# Fitting a nanobody to a helical surface of an Owenweeksia regulator

The site on this putative transcriptional regulator from Owenweeksia hongkongensis poses a mixed chemical problem. Hydrophobic side chains lie among acids, amides and an arginine, so a binder must cover the greasy parts without stranding polar groups away from water. Nothing here is measured: structures and binding effects alike are computational predictions.

Target sequence: MVRTGKIKALREQNEMTQEVLADFLNVSQPTYARMESGRQKLRVEQLFLLAHVFRVKPIELIDLSNVL

Starting nanobody: QVQLVESGGGSVQAGGSLRLSCAASGYTNNVLAYGWFRQAPGKEREGVAALVTVGGNTYYADSVKGRFTVSLDNAKNTVYLQMNSLKPEDTALYYCAAGQVKRKDILNPGKWAYWGQGTQVTVSA

The two are predicted to dock like this:
């Protein structure tokens, strides 16, 4: 599961707008908003790009508690 | 805050080369792009080259494509502008910039947050 709440927190901590991140993911801003709220699934490559942007490891954006 | 310090400007004859450097310091972890801009006397500041830190994509003004190369050394937090085949029209004050700029606005000087003080490049015929 993607930790969408942490993604939002990281974006706000870095003072980034949804428009800027949507641009880097090559999606529209409304699409990014749905992904950040958990209403639309992120693809794996999008997750890796966000991890790179936020300078965190991809595993930090994944909740594994339901798998373990 | 991000601080930017340019160096490497100077005078050169047409056809020559110069390499500009921009040392970035401060809180650079949220910088998504670095850019080079220039302003000639009596003209507006214009975008020259830019680099996106994620993925490393580069962007160039049409007037410099094939002649200028922007690059980033992450270990040194230093952005370079290699300028080859210089022309008198390249004479300007060159600025380094940093920010969180969308790709469509990457060469728009009005969209950048942090600026250096500039380094002069003069190209004589």
């Amino acid at each position: 599961m993607v930790r969408t709440g942490k993604i939002k927190a990281l974006r706000e901590q870095n003072e980034m707008t949804q428009e800027v991140l949507a641009d880097f993911l090559n999606v529209s801003q409304p699409t990014y908003a749905r992904m950040e709220s958990g209403r639309q699934k992120l693809r794996v490559e999008q997750l890796f790009l966000l991890a790179h942007v936020f300078r965190v490891k991809p595993i930090e954006l994944i909740d594994l508690s339901n798998v373990l | 805050q991000v601080q930017l310090v340019e160096s490497g400007g100077g005078s050169v004859q047409a056809g020559g080369s110069l390499r500009l450097s921009c040392a970035a310091s401060g809180y650079t972890n949220n910088v998504l792009a670095y850019g080079w801009f220039r302003q000639a006397p009596g003209k507006e500041r214009e975008g020259v080259a830019a680099l996106v830190t994620v993925g490393g994509n580069t962007y160039y003004a049409d007037s410099v494509k094939g002649r200028f190369t922007v690059s980033l050394d992450n270990a040194k937090n230093t952005v370079y502008l290699q300028m080859n085949s210089l022309k008198p029209e390249d004479t300007a004050l060159y600025y380094c910039a940093a920010g969180q700029v969308k790709r469509k606005d990457i060469l728009n000087p009005g969209k950048w947050a942090y600026w250096g003080q500039g380094t002069q490049v003069t190209v004589s015929a």

Numbering is sequential along each chain, not by an antibody scheme. The nanobody's CDR1 lies near target Asn14, Met16 and Arg55, CDR2 near Phe24, His52 and Val53, and CDR3 along the stretch from Asn14 to Asp23. In each round, a script mutates the best design so far, called the parent.

## Round 1: Gly55Asn/Val101Phe

Binder Gly55 in CDR2 only grazes target His52, as Val101 in CDR3 does target Phe24. Enlarging both is predicted to be deleterious. The variant has no reliable modelled pose, so neither mutation can be singled out, and the starting design remains the parent.

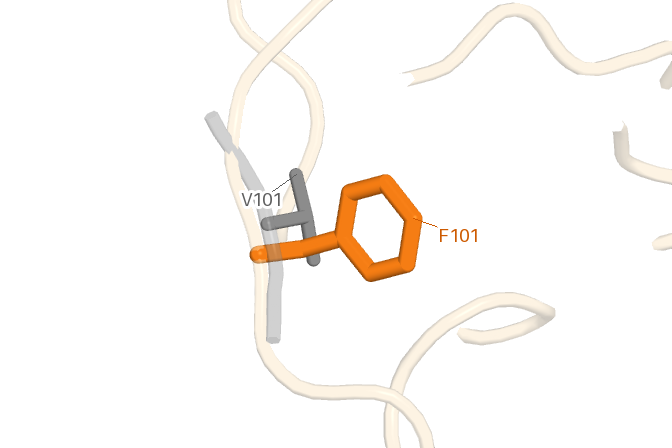
Val101Phe, with the old side chain gray and the new one orange; target residues, blue in these close-ups, are too distant to appear here. Dashes in these pictures mark polar contacts in a single prediction; the text counts only contacts that most of the models share.

## Round 2: Asn29Gln/Val52Arg

Binder Asn29 in CDR1 rests against target Arg55 and hydrogen-bonds to it through the backbone, while Val52 in CDR2 touches target Phe24. Predicted affinity increases greatly, and both mutations are carried forward.

Gln29 keeps the old contacts. Arg52 stays against Phe24 and adds a salt bridge to target Asp23. Elsewhere, binder Val54 reaches Phe24 and binder Arg103 hydrogen-bonds to target Asn26. A better overall fit may be responsible, but neither mutation can be credited alone.

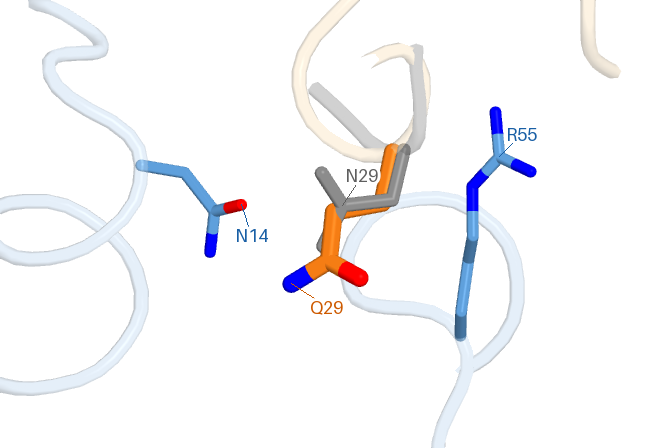
Asn29Gln beside target Asn14 and Arg55.

## Round 3: Arg52Lys/Val54Leu

Binder Arg52 contacts target Asp23 and Phe24, and Val54, also in CDR2, nestles against target Phe24, His52 and Val53. The pair is predicted to be strongly deleterious.

Lys52 retains the salt bridge but leaves Phe24, and Leu54 loses Val53. Binder Gln29 and Arg103 also loosen, although Gln100 gains target Val20. Keeping the charge is not enough, and poorer hydrophobic packing is a plausible cause.

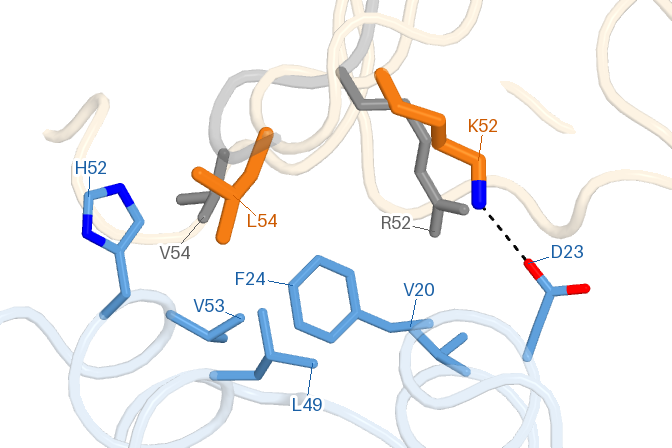
Val54Leu/Arg52Lys with target Asp23, Phe24, His52 and Val53.

## Round 4: Arg103Lys

In CDR3, binder Arg103 holds target Asp23 through packing, hydrogen bonds and a salt bridge, and also bonds to target Asn26. Lysine is predicted to be neutral, and the parent stays.

Lys103 keeps its backbone hydrogen bond and packing with Asp23, plus the Asn26 bond. The salt bridge and the bond to Asp23's backbone go, as does binder Gln29's hold on target Arg55, suggesting these matter little here.

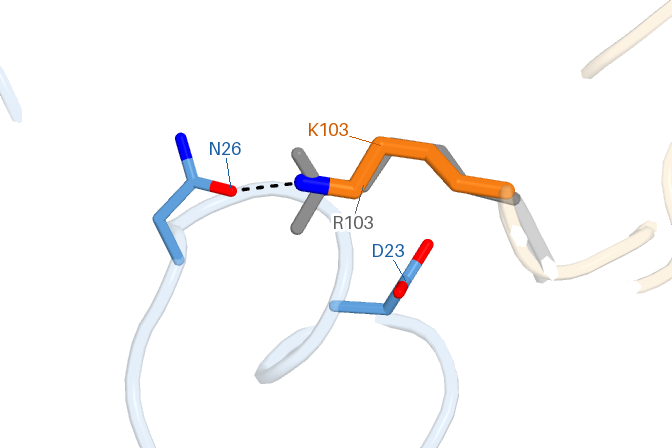
Arg103Lys beside target Asp23 and Asn26.

## Round 5: Asn30Asp/Lys102Gln

Binder Asn30 in CDR1 touches target Asn14, and Lys102 in CDR3 lies across target Glu19, Val20 and Asp23. With both replaced, predicted affinity decreases sharply.

Asp30 still touches Asn14, but Gln102 no longer reaches Glu19. Both mutations make the binder more negative near target acids, which probably hurts, though their shares cannot be separated.

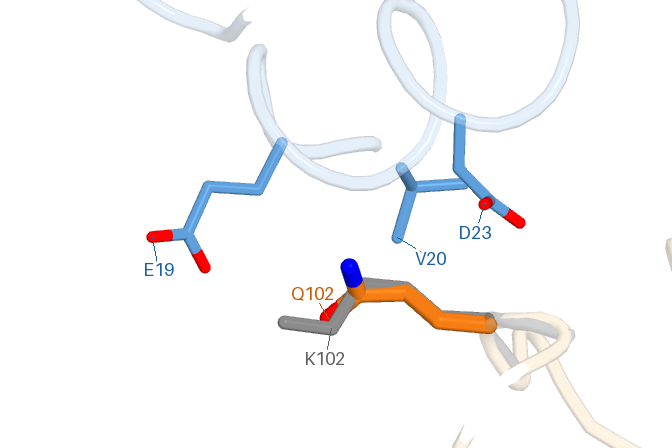
Lys102Gln with target Glu19, Val20 and Asp23.

## Round 6: Leu32Lys

Binder Leu32 in CDR1 sits against target Met16. A large decrease in affinity is predicted for lysine, and no dependable pose emerges. The likely difficulty is stripping water from a charged group in hydrophobic surroundings.

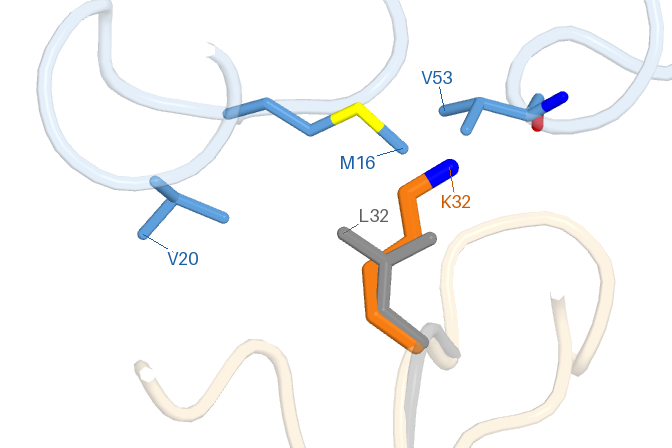
Leu32Lys, laid onto the parent's pose, with target Met16, Val20 and Val53.

## Round 7: Val54Gly

This mutation removes the binder side chain that meets target Phe24, His52 and Val53. It is predicted to be deleterious.

Gly54 merely brushes target Phe24, Leu49 and His52. Binder Leu32 gains target Val53 and binder Tyr27 bonds to target Asn14, while Gln29 loses its backbone bond. The gains apparently cannot replace the hydrophobic surface that valine buries.

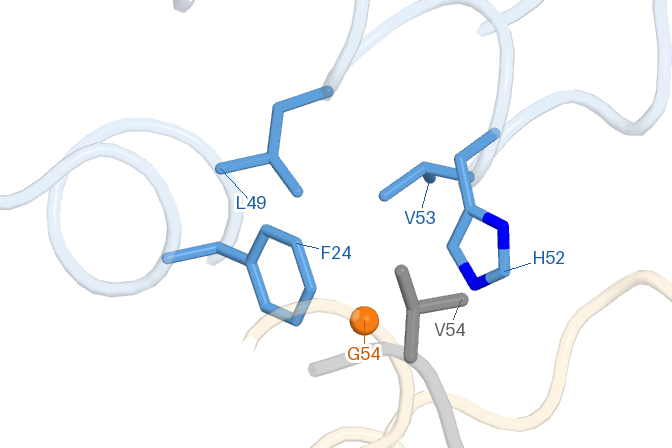
Val54Gly with target Phe24, Leu49, His52 and Val53.

## Round 8: Tyr27Phe

Binder Tyr27 in CDR1 makes only glancing contact with target Gln13 and Asn14. Without its hydroxyl, predicted affinity is essentially unchanged, and the parent is retained.

Phe27 still skims Asn14, and binder Gln29 loses its backbone bond to target Arg55. The hydroxyl seems to contribute little in this parent.

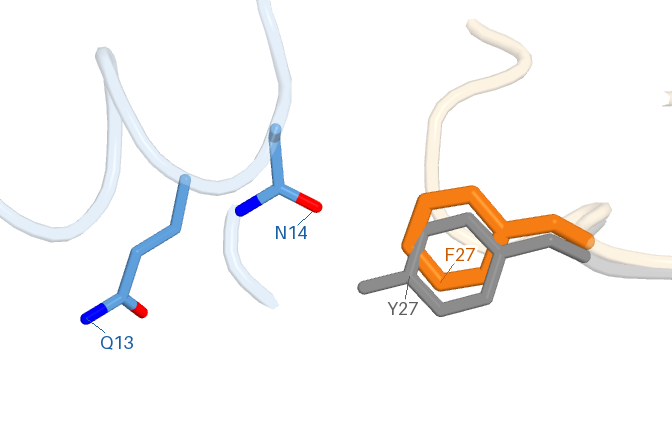
Tyr27Phe near target Gln13 and Asn14.

## Round 9: Lys102Pro

Binder Lys102, which spans target Glu19, Val20 and Asp23, now changes alone. Proline is predicted to be deleterious.

Like glutamine, it keeps Val20 and Asp23 but loses Glu19. A long, positive side chain probably suits this acidic helix face, and proline may also strain the loop.

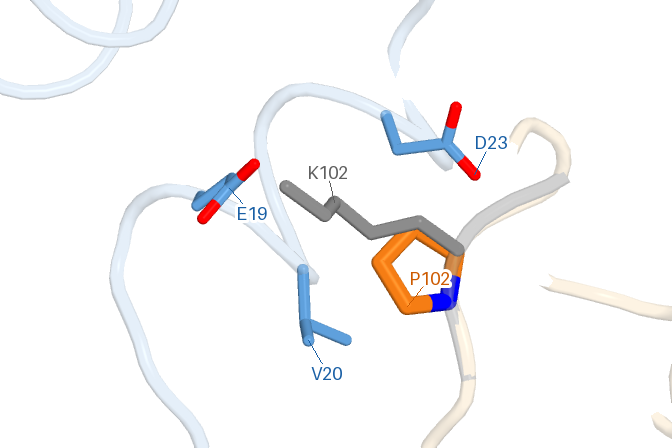
Lys102Pro with target Glu19, Val20 and Asp23.

## Round 10: Val31Thr/Gln100Glu

Binder Val31 in CDR1 is just within reach of target Arg55. Gln100 in CDR3 hydrogen-bonds to the backbone of target Asn14 and leans on Met16. Together the mutations cause a steep decrease in predicted affinity.

The complex cannot be modelled with confidence. Glutamate lacks glutamine's side-chain hydrogen-bond donor, making it a suspect, but this round does not isolate it.

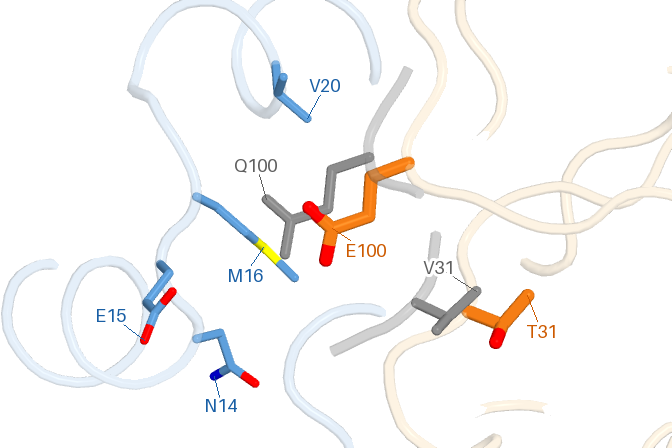
Gln100Glu/Val31Thr with target Asn14, Glu15, Met16 and Val20.

## Round 11: Gln100Ala

Alanine trims away the binder side chain that meets target Met16 and the Asn14 backbone. Predicted affinity decreases.

Ala100 loses both interactions and only grazes target Val20, while binder Leu32 picks up target Val53. Glutamine's reach and amide both appear useful.

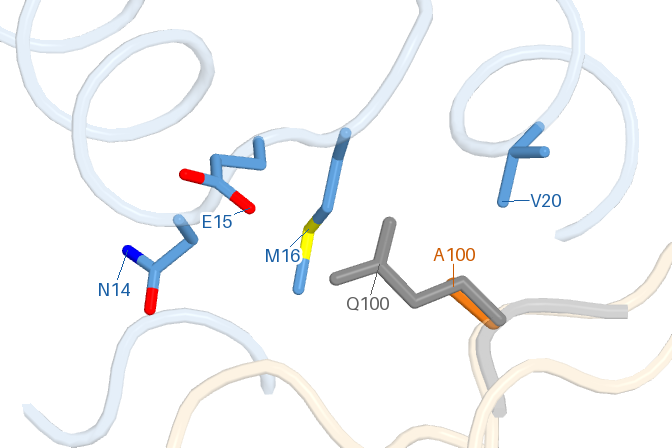
Gln100Ala with target Asn14, Glu15, Met16 and Val20.

## Round 12: Leu32Met

Binder Leu32, against target Met16, is exchanged for another hydrophobic residue. The swap is predicted to be deleterious.

Met32 touches target Val20 and Phe24 as well as Met16, so the contacts do not explain the loss. Perhaps branched leucine fits at less cost than flexible methionine.

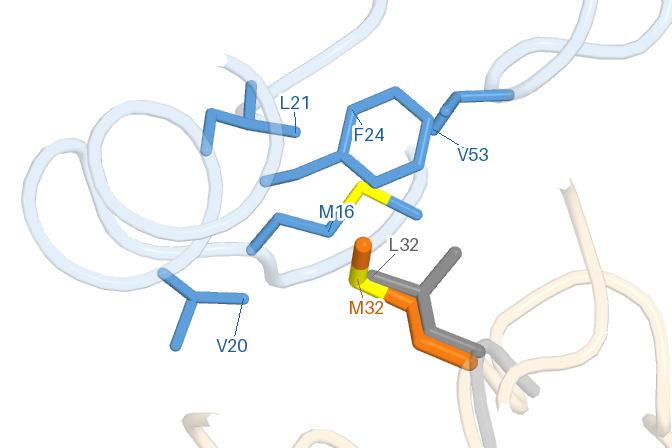
Leu32Met among target Met16, Val20, Leu21, Phe24 and Val53.

## Round 13: Asn30Gln

Binder Asn30, resting on target Asn14, grows by a methylene. This is predicted to be beneficial, and Gln30 joins Gln29 and Arg52 in the new parent.

Gln30 keeps the Asn14 contact. Binder Tyr27 gains a hydrogen bond to Asn14, while Gln29 loses its backbone bond to target Arg55. The longer amide may let CDR1 settle better, although the same exchange of bonds accompanies Val54Gly and cannot be the whole explanation.

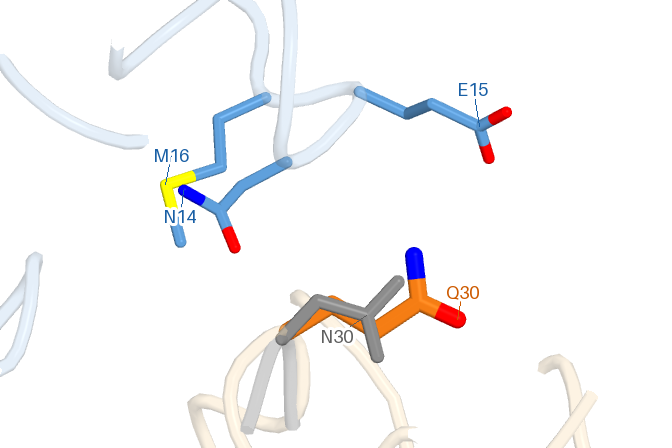
Asn30Gln with target Asn14, Glu15 and Met16.

## Round 14: Val54Met

In this parent, binder Val54 contacts target His52 and Val53. Affinity is predicted to decrease with methionine.

Met54 extends to target Phe24 and Leu49 too, while binder Arg52 loses its salt bridge to target Asp23. Broader contact may come at the price of displacing CDR2. Together with glycine and leucine, this suggests that valine is about the size the patch accommodates.

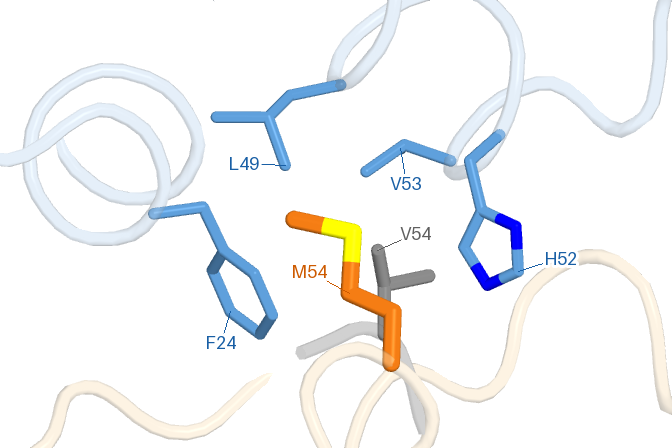
Val54Met with target Phe24, Leu49, His52 and Val53.

## Round 15: Gln100Glu

Binder Gln100, still touching target Met16 and bonded to the Asn14 backbone, becomes glutamate with no accompanying mutation. The change is predicted to be severely deleterious, and no trustworthy pose results.

Glutamate alone could therefore account for round 10. Alanine simply forfeits the hydrogen bond, whereas glutamate probably also forces a negative charge against a backbone carbonyl, near target Glu15.

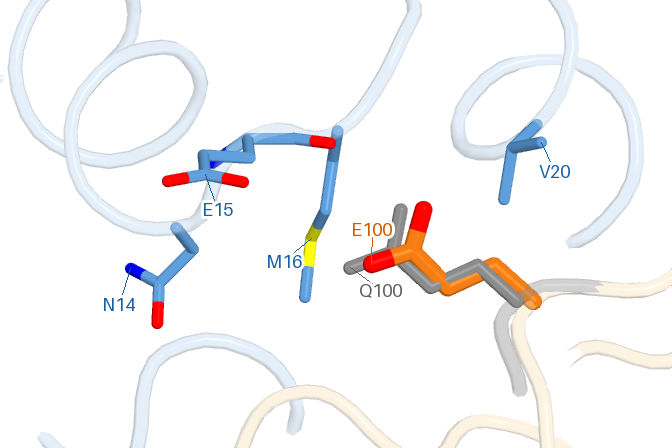
Gln100Glu with target Asn14, Glu15, Met16 and Val20.

## Round 16: Arg52Asp

Binder Arg52 forms a salt bridge with target Asp23 and lies against Phe24. Reversing its charge is predicted to be beneficial, and the mutation is kept.

Asp52 loses the bridge but retains Phe24. Binder Thr53 and Val54 now make backbone hydrogen bonds to target His52, which Val54 no longer packs against, and binder Leu32 gains target Val20. The shorter side chain may let CDR2 reseat itself. The salt bridge appears dispensable, which also weakens it as an explanation for rounds 2 and 14.

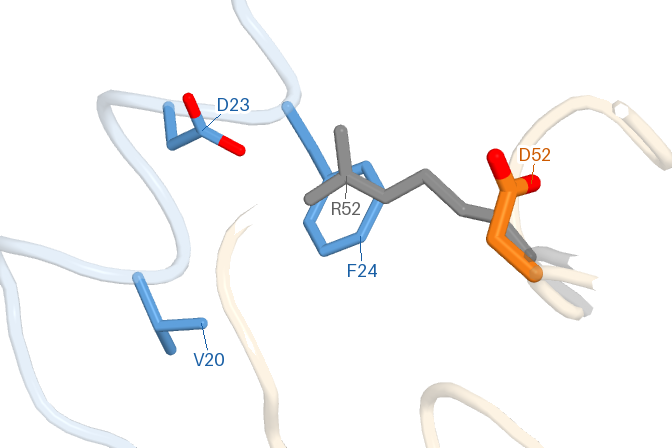
Arg52Asp with target Val20, Asp23 and Phe24.

## The resulting design

The best design carries Asn29Gln/Asn30Gln/Val52Asp. Its predicted affinity is far higher than at the start, and its interface is modelled with confidence. In that model, binder Gln30 hydrogen-bonds to target Glu15 and the Asn14 backbone, and binder Lys102 forms a salt bridge with target Glu19.

Final sequence: QVQLVESGGGSVQAGGSLRLSCAASGYTQQVLAYGWFRQAPGKEREGVAALDTVGGNTYYADSVKGRFTVSLDNAKNTVYLQMNSLKPEDTALYYCAAGQVKRKDILNPGKWAYWGQGTQVTVSA

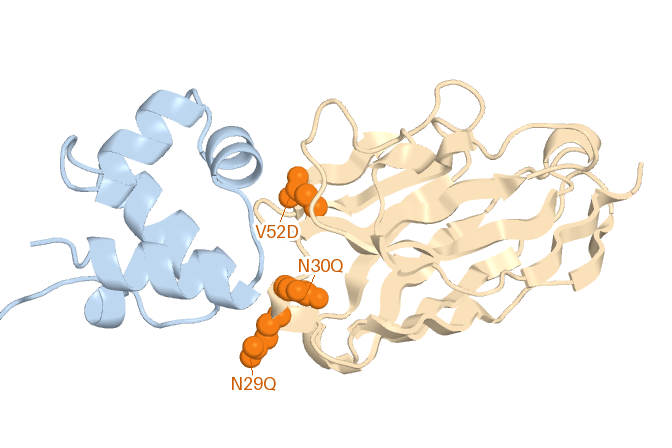
The whole final complex, with the target pale blue, the binder pale orange and side chains that differ from the start as orange spheres.

## What this target wants

The predictions favor branched hydrophobic residues at the center: binder Leu32 against target Met16, Val20 and Phe24, and binder Val54 against target Phe24, Leu49 and Val53. Around target Asn14 they favor neutral amides, with glutamine at binder positions 30 and 100. Along target Glu19 and Asp23 they favor lysine at binder 102 and either arginine or lysine at 103.

At binder 52, aspartate is preferred to arginine, apparently for how CDR2 sits against target Phe24 and His52. Binder 27 tolerates either aromatic ring tried, and Gln29, beside target Arg55, is never tested alone.

The changes to avoid, by these predictions, are a positive charge at binder 32, an acid or a truncation at 100, loss of the lysine at 102, and a smaller or larger residue at 54. Methionine at 32 or 54 touches more of the target yet lowers predicted affinity, so fit seems to matter more than reach.